# Shaping a minibinder against shikimate kinase

The target, shikimate kinase from Acidobacteriaceae: MTATAATLEAVPEPTPARSVPSAAHHPAPAGYDRIVFTGFMGSGKSTVGALLADRLGWTFLDLDTEIERRCGLAVPQIFAQLGEAHFRRQETAALASVLGRSRIVIALGGGAPEELGNRLLLEQTPATAVVFLTAPFATLYDRCQVQAATPGATERPVLADRQKAEARFAARLKHYERIADSTLDTTALSPEATVEAVLREFSQS

The starting binder, of 71 residues: MKWFYYDSEDYAFFVNDEGNVILYDYKEKKVYKQNVDDVEEAEKKLKESKEFREALAKKIKEEGEELEEVE

Modelled complex:
């Protein structure tokens, strides 16, 4: 659909690529249709999220990947070519669409909670558990530096200047804490141990 | 619950199947909420009518609940 005269767009349903087979999985958390991971980059949201979705027989979706799919560009190119305001609009659109789904685990981008609209969408969507995966800034930064050294890794400008990264972490921390239903310190936890902690927190019937 | 989303230069509209309409005003950085009785008609008109989108935004800003985060 081409929206030449009107700037309003009806956002189509999300297009997650993966279905997880329903065989041999942990019982669904009572009262929750969705689990959402937040936290700064390096916190393991996608790794933990994918593992949790596998354990539940649910779909996993990384919100930044969904934004890239919608825009046809990698996140750095979206920022460079279309601007941050455009990225944030696409982020909110993607979030709203995915929050309409059940049996899904969502990993938010590290900046998503900065947008008031995103925080209120999460708050207003029932049956949604938000988990903040945290660690000391130094731990998170070191994890990101290792990831950035990986061949083919997407450059993340915030990581080029440790002082700016720390300031951004500090500014975002209040938003992670505000939206979280549960906070887990992952410093000494493997991704698997983190999944077990999440399951304990929300496993009721 | 499902959210349907409509975006314009100035506003985003989120409508769910329980009749909640949330309006985000990008310029003011404010969020408003109002309920509608006929979700299906609201969705149809939001898709089809620029005049309805502007009228609904005005109505929600005047009559709806402005949402604020609780400290």
């Amino acid at each position: 659909m081409t929206a030449t005269a009107a700037t309003l767009e009806a956002v189509p349903e999300p297009t997650p690529a993966r279905s997880v087979p329903s065989a041999a999985h942990h019982p669904a958390p009572a009262g929750y249709d969705r689990i959402v991971f937040t936290g700064f980059m390096g916190s393991g949201k996608s790794t933990v999220g994918a593992l949790l979705a596998d354990r539940l027989g649910w779909t996993f979706l990384d919100l930044d990947t969904e934004i890239e799919r919608r825009c046809g560009l990698a996140v750095p190119q979206i920022f460079a070519q279309l601007g941050e305001a455009h990225f944030r609009r696409q982020e909110t659109a993607a979030l709203a669409s995915v929050l309409g789904r059940s049996r899904i685990v969502i990993a938010l981008g590290g900046g998503a909670p900065e947008e008031l609209g995103n925080r209120l969408l999460l708050e207003q969507t029932p049956a949604t558990a938000v988990v903040f995966l945290t660690a000391p800034f130094a731990t998170l930064y070191d994890r990101c530096q290792v990831q950035a050294a990986t061949p083919g890794a997407t450059e993340r400008p915030v990581l080029a200047d440790r002082q700016k990264a720390e300031a951004r972490f500090a500014a975002r921390l209040k938003h992670y804490e505000r939206i979280a239903d549960s906070t887990l310190d992952t410093t000494a936890l493997s991704p698997e141990a983190t999944v077990e902690a999440v399951l304990r927190e929300f496993s009721q019937s | 619950m499902k959210w349907f989303y409509y975006d314009s230069e100035d506003y985003a509209f989120f409508v769910n199947d329980e009749g909640n309409v949330i309006l985000y005003d990008y310029k003011e950085k404010k969020v408003y909420k109002q309920n509608v009785d006929d979700v299906e008609e609201a969705e149809k008109k939001l898709k089809e009518s620029k005049e309805f989108r502007e009228a609904l935004a005005k109505k929600i800003k005047e009559e709806g609940e402005e949402l604020e985060e609780v400290e």

The site was largely helical, with a nonpolar patch (target A93, A96, L116, L120 and L121) and basic residues including R89, R119 and R178. The binder laid its strands across the patch and met R119 and R178 with an acidic tail. Nothing was measured: all structures and effects on binding were computed.

## Y11Q+N20V+L67F

This candidate was predicted to enhance affinity. Binder L67 had only grazed target Q124, whereas F67, in a shifted pose, packed against target L116 and L120. Binder V20 gained contact with target Q124, while position 11 still had no steady partner. Added nonpolar packing probably helped, though no single mutation could be credited. All three were kept.

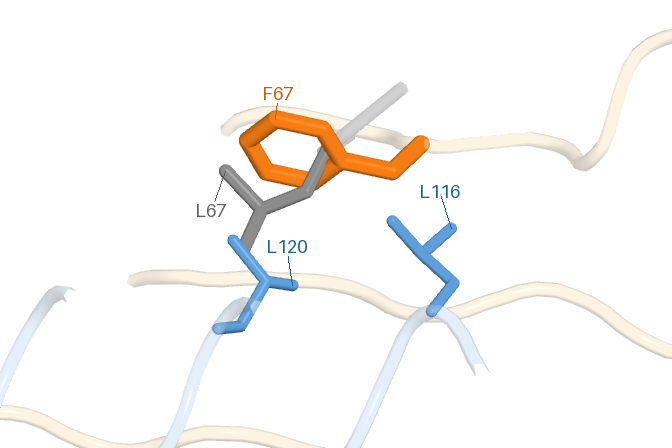
L67F beside target L116 and L120, with the old binder overlaid on the new pose (old side chain gray, new orange, target blue). These views use one predicted model apiece and draw its polar contacts as dashes; only those that persist from model to model count as bonds in the text.

## E18L+F67V

E18L+F67V rendered the binder more potent in the prediction, and both were carried forward. Binder L18 settled against target P126, which glutamate had only brushed, plausibly because leucine suits proline's nonpolar ring. The smaller V67 still reached target L116 and L120.

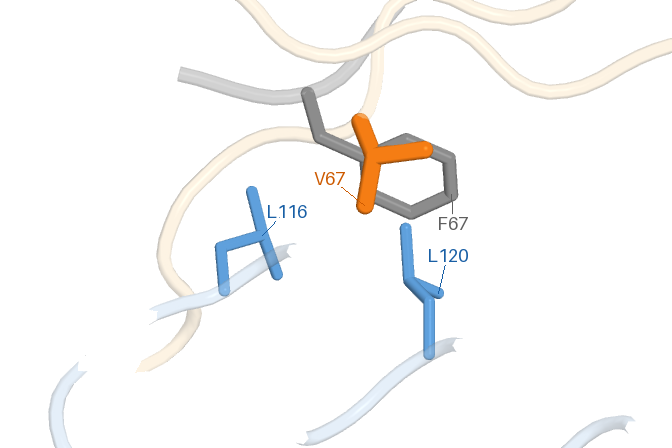
F67V beside target L116 and L120, with the old binder overlaid on the new pose.

## Y26F

Relative to the best design so far, Y26F sharply reduced predicted binding and was discarded. Either ring lay against target R89, but binder S8 lost its backbone hydrogen bond to that arginine. The tyrosine hydroxyl apparently mattered, although the contacts did not show how.

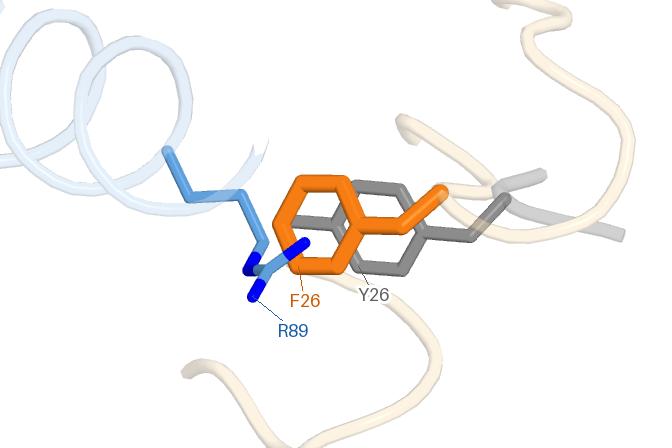
Y26F beside target R89.

## Y26L

Swapping in Y26L left a far weaker predicted binder, which was rejected. Binder Y26 had rested on target R89, whereas the candidate could not be placed reliably. A branched side chain may be a poor substitute for a flat phenol against arginine.

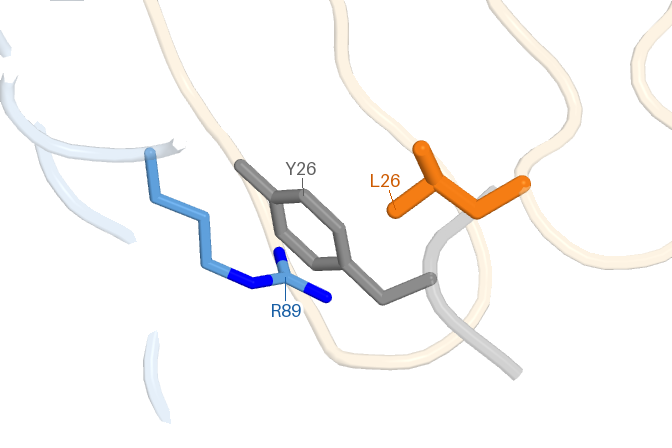
Y26L with target R89.

## E9Y+E69G

This pair was predicted to lower affinity greatly and was dropped. Binder Y9 made a backbone hydrogen bond to target R89, which E9 had skimmed. G69, however, gave up the salt bridge to target R119 and merely grazed target L116. The lost charge pair may have outweighed the gain.

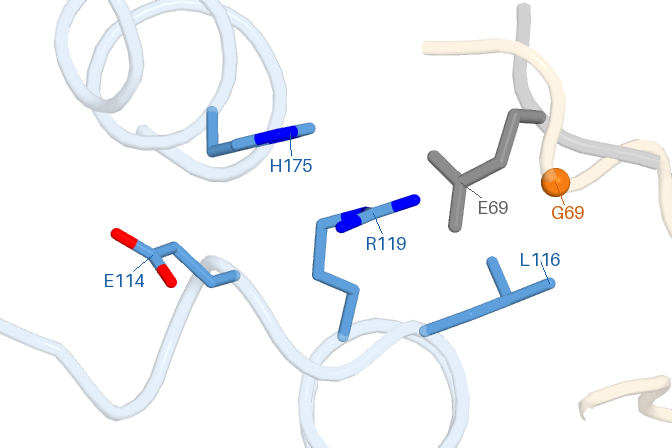
E69G among target E114, L116, R119 and H175.

## L46F+K47L+E69S

These mutations made the modelled binder much less potent and were not kept. No dependable pose emerged. Serine lacked the charge with which binder E69 had paired with target R119. Binder helix residues L46 and K47 had held no steady target contact, so their replacements may have acted through the fold.

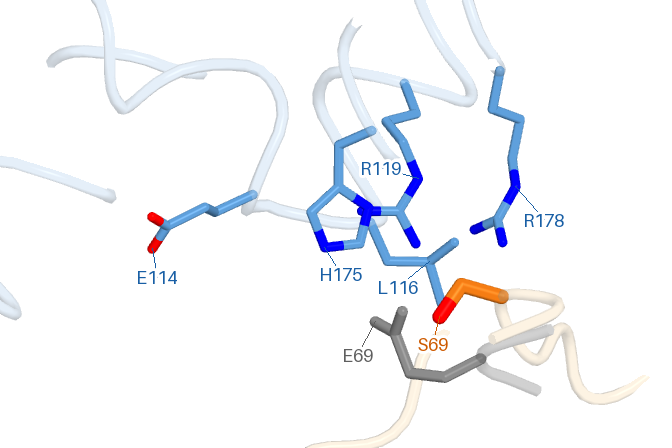
E69S with target L116, R119, R178 and their neighbours.

## V70D

The computed effect of V70D was to improve binding, and it was retained. Binder V70 had packed against target R178, while D70 lay only loosely against target K174 and R178. Attraction to these basic residues was a plausible cause, even without a salt bridge. Binder S8 lost its backbone hydrogen bond to target R89 here too, suggesting that this bond was dispensable.

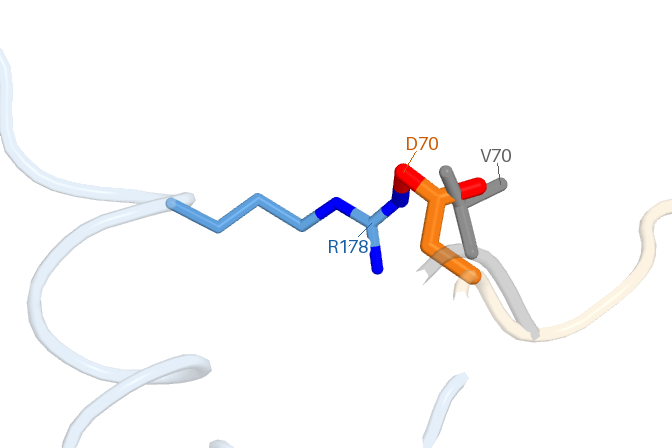
V70D beside target R178.

## W3F+Y5I

Introducing W3F+Y5I gave a far weaker binder by prediction, and the pair was discarded. Binder W3 had covered target A96, L121 and Q124 and hydrogen-bonded to target T125, while binder Y5 had rested on target A93. The candidate had no trustworthy pose, perhaps because the smaller side chains offered less surface and no hydrogen-bond donor.

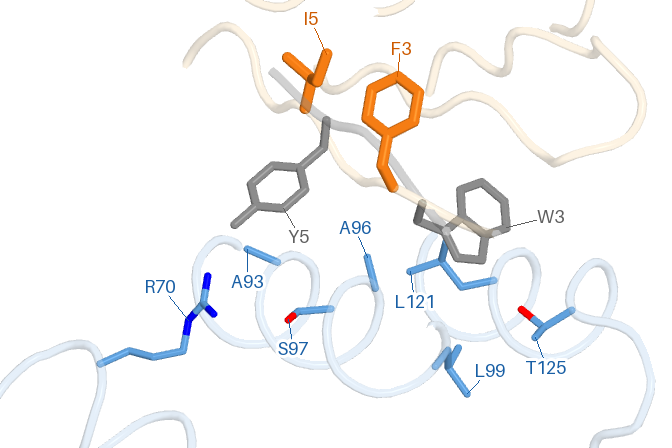
W3F+Y5I with target residues including A93, A96, L121 and T125.

## Y24L+E69D

This candidate was predicted to enhance affinity greatly and became the best design so far. Binder D69 kept the salt bridge to target R119, added one to target R178 and packed against target L116. Binder L24 only skimmed target T92 and G117, where tyrosine had pressed on G117. The shorter acid may have fitted the arginines better, but its share of the gain was not isolated.

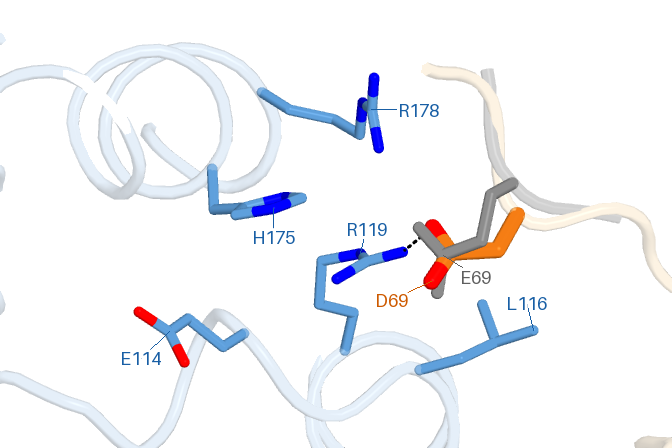
E69D among target E114, L116, R119, H175 and R178.

## F14S

F14S rendered the binder less potent in the prediction and was rejected. Binder F14 had spanned target T92, A96 and L121, whereas serine scarcely reached L121. Binder Y5 picked up target T92 and A96, apparently without making up for the missing ring.

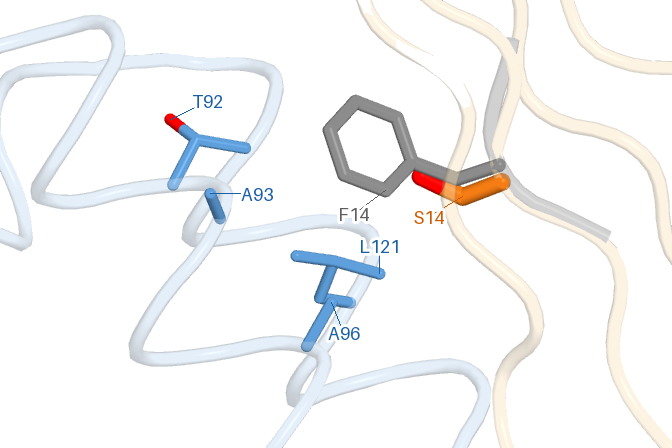
F14S facing target T92, A93, A96 and L121.

## W3F+V31Y

What this pair did to predicted binding was reduce it steeply, so neither mutation was kept. Binder Y31 added target L120 to valine's contact with target L116, but F3 held none of tryptophan's contacts. The pose shifted, and binder V67 left target L116. Both candidates carrying W3F fared badly, suggesting a need for the indole, though neither tested it alone.

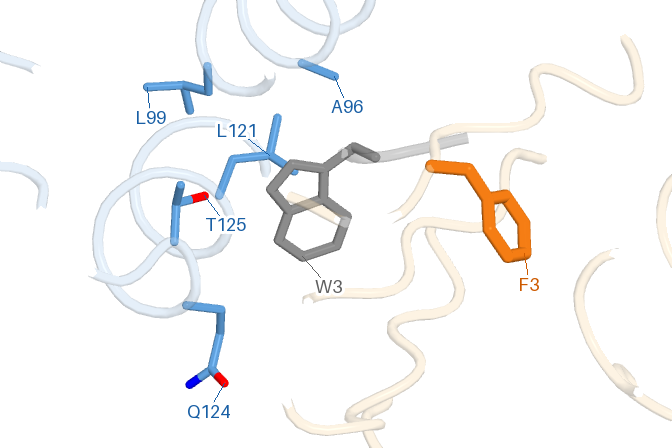
W3F with target A96, L99, L121, Q124 and T125.

## E9M+F14R+E71W

Swapping in these residues left a much weaker predicted binder, which was set aside. Its pose was uncertain. Binder E9 had made a backbone hydrogen bond to target R89, and binder E71 had grazed target K174 and R178. Removing those acids, or putting a charge where F14 had met a largely nonpolar surface, could have been responsible.

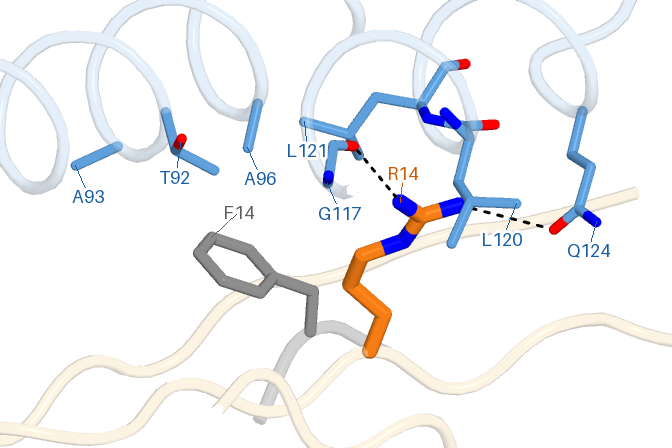
F14R with target residues including T92, A96 and L121.

## I22A+Y26D+V67I

This combination was computed to be strongly affinity-lowering and was dropped. It yielded no reliable pose. Binder I22 had lain against target L120 and L121, Y26 against target R89, and V67 against target L116 and L120. Lost bulk at 22 and the lost ring at 26 seemed likelier causes than the conservative change at 67.

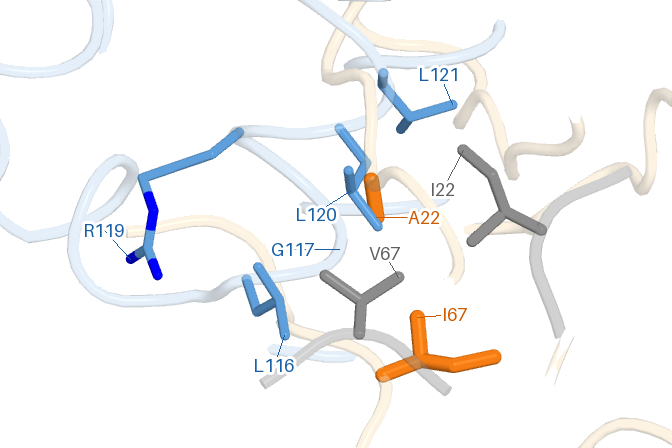
I22A and V67I with target L116, G117, R119, L120 and L121, the candidate overlaid on the earlier pose.

## D69E+D70V

These reversions made the modelled binder about as potent as before, so both aspartates stayed. Binder E69 kept only the salt bridge to target R119, while V70 regained its packing on target R178. That packing may have offset the lost charge pairing. The tie also cautioned against crediting E69D alone for the gain it had shared with Y24L.

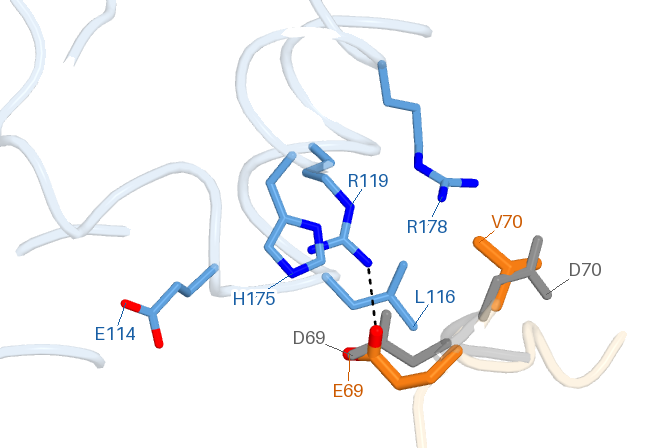
D69E+D70V among target E114, L116, R119, H175 and R178.

## Y5R+D7N+Y26L

The expected effect of these mutations was a large loss of binding, and they were discarded. Binder R5 still touched target A93 but brought its positive charge close to target R70. Binder N7 lost aspartate's faint contact with target R89, while L26 still packed there. Repulsion may have contributed, although Y26L had already been very damaging alone.

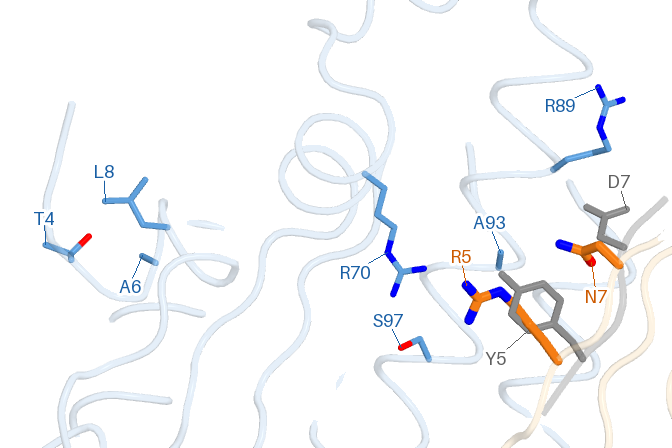
Y5R and D7N with target residues including R70, R89 and A93.

## K33F+V67T+D69N

Introducing this set gave a far weaker predicted binder, which was not retained. The pose shifted, and binder T67 and N69 lost the tail's hold on target L116, L120, R119 and R178. Binder F33 only brushed target Q124 and T125, where lysine had packed on Q124. A more polar residue at 67 and a neutral one at 69 probably released the tail.

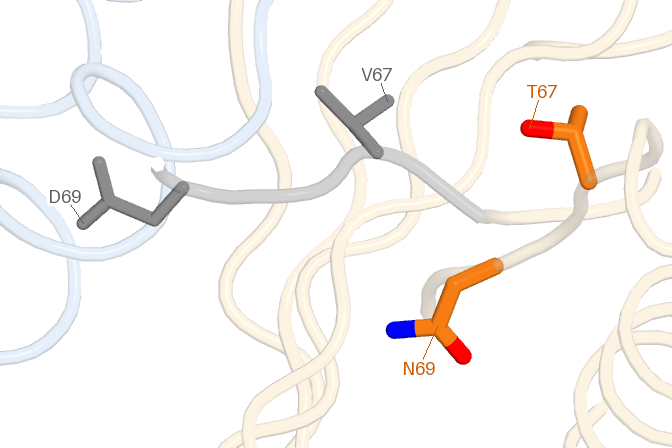
D69N and V67T, with the old binder overlaid on the new pose and no target residue near enough to draw.

## Y26Q+V67A

This candidate was predicted to lower affinity and was rejected. Binder Q26 still lay along target R89, but A67 hardly reached target L116 and L120, which valine had covered. Either the missing ring or the thinner packing could have explained the loss.

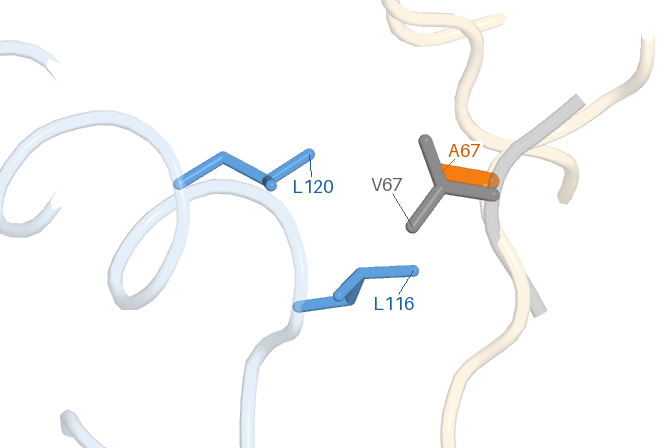
V67A beside target L116 and L120.

## The resulting design

The best design overall carried Y11Q+E18L+N20V+Y24L+L67V+E69D+V70D. It was predicted to bind far better than the start, with a confidently modelled interface.

Its sequence: MKWFYYDSEDQAFFVNDLGVVILLDYKEKKVYKQNVDDVEEAEKKLKESKEFREALAKKIKEEGEEVEDDE

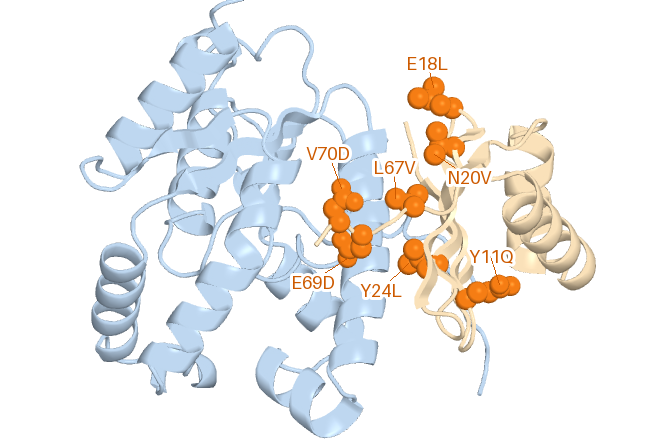
The final complex, with the target pale blue, the binder pale orange and side chains changed from the start as orange spheres.

## What the target wanted

The predictions favored an aromatic core: binder W3 and F14 over target A96 and L121, with W3 hydrogen-bonded to target T125, and binder Y5 on target A93. Against target R89 they favored tyrosine at binder position 26, where even phenylalanine fell far short. Aliphatic side chains completed the surface, with binder L18 on target P126, V20 on target Q124, and I22, V31 and V67 on the target's leucines. Leucine at binder position 24 accompanied a large gain that its contacts did not explain. The tail did best with an acid at 69, either aspartate or glutamate, facing target R119.

Changes to avoid, inferred mostly from combined mutations, were shrinking the core aromatics, placing arginine at binder position 5 or 14, making 67 tiny or polar, and removing the charge at 69.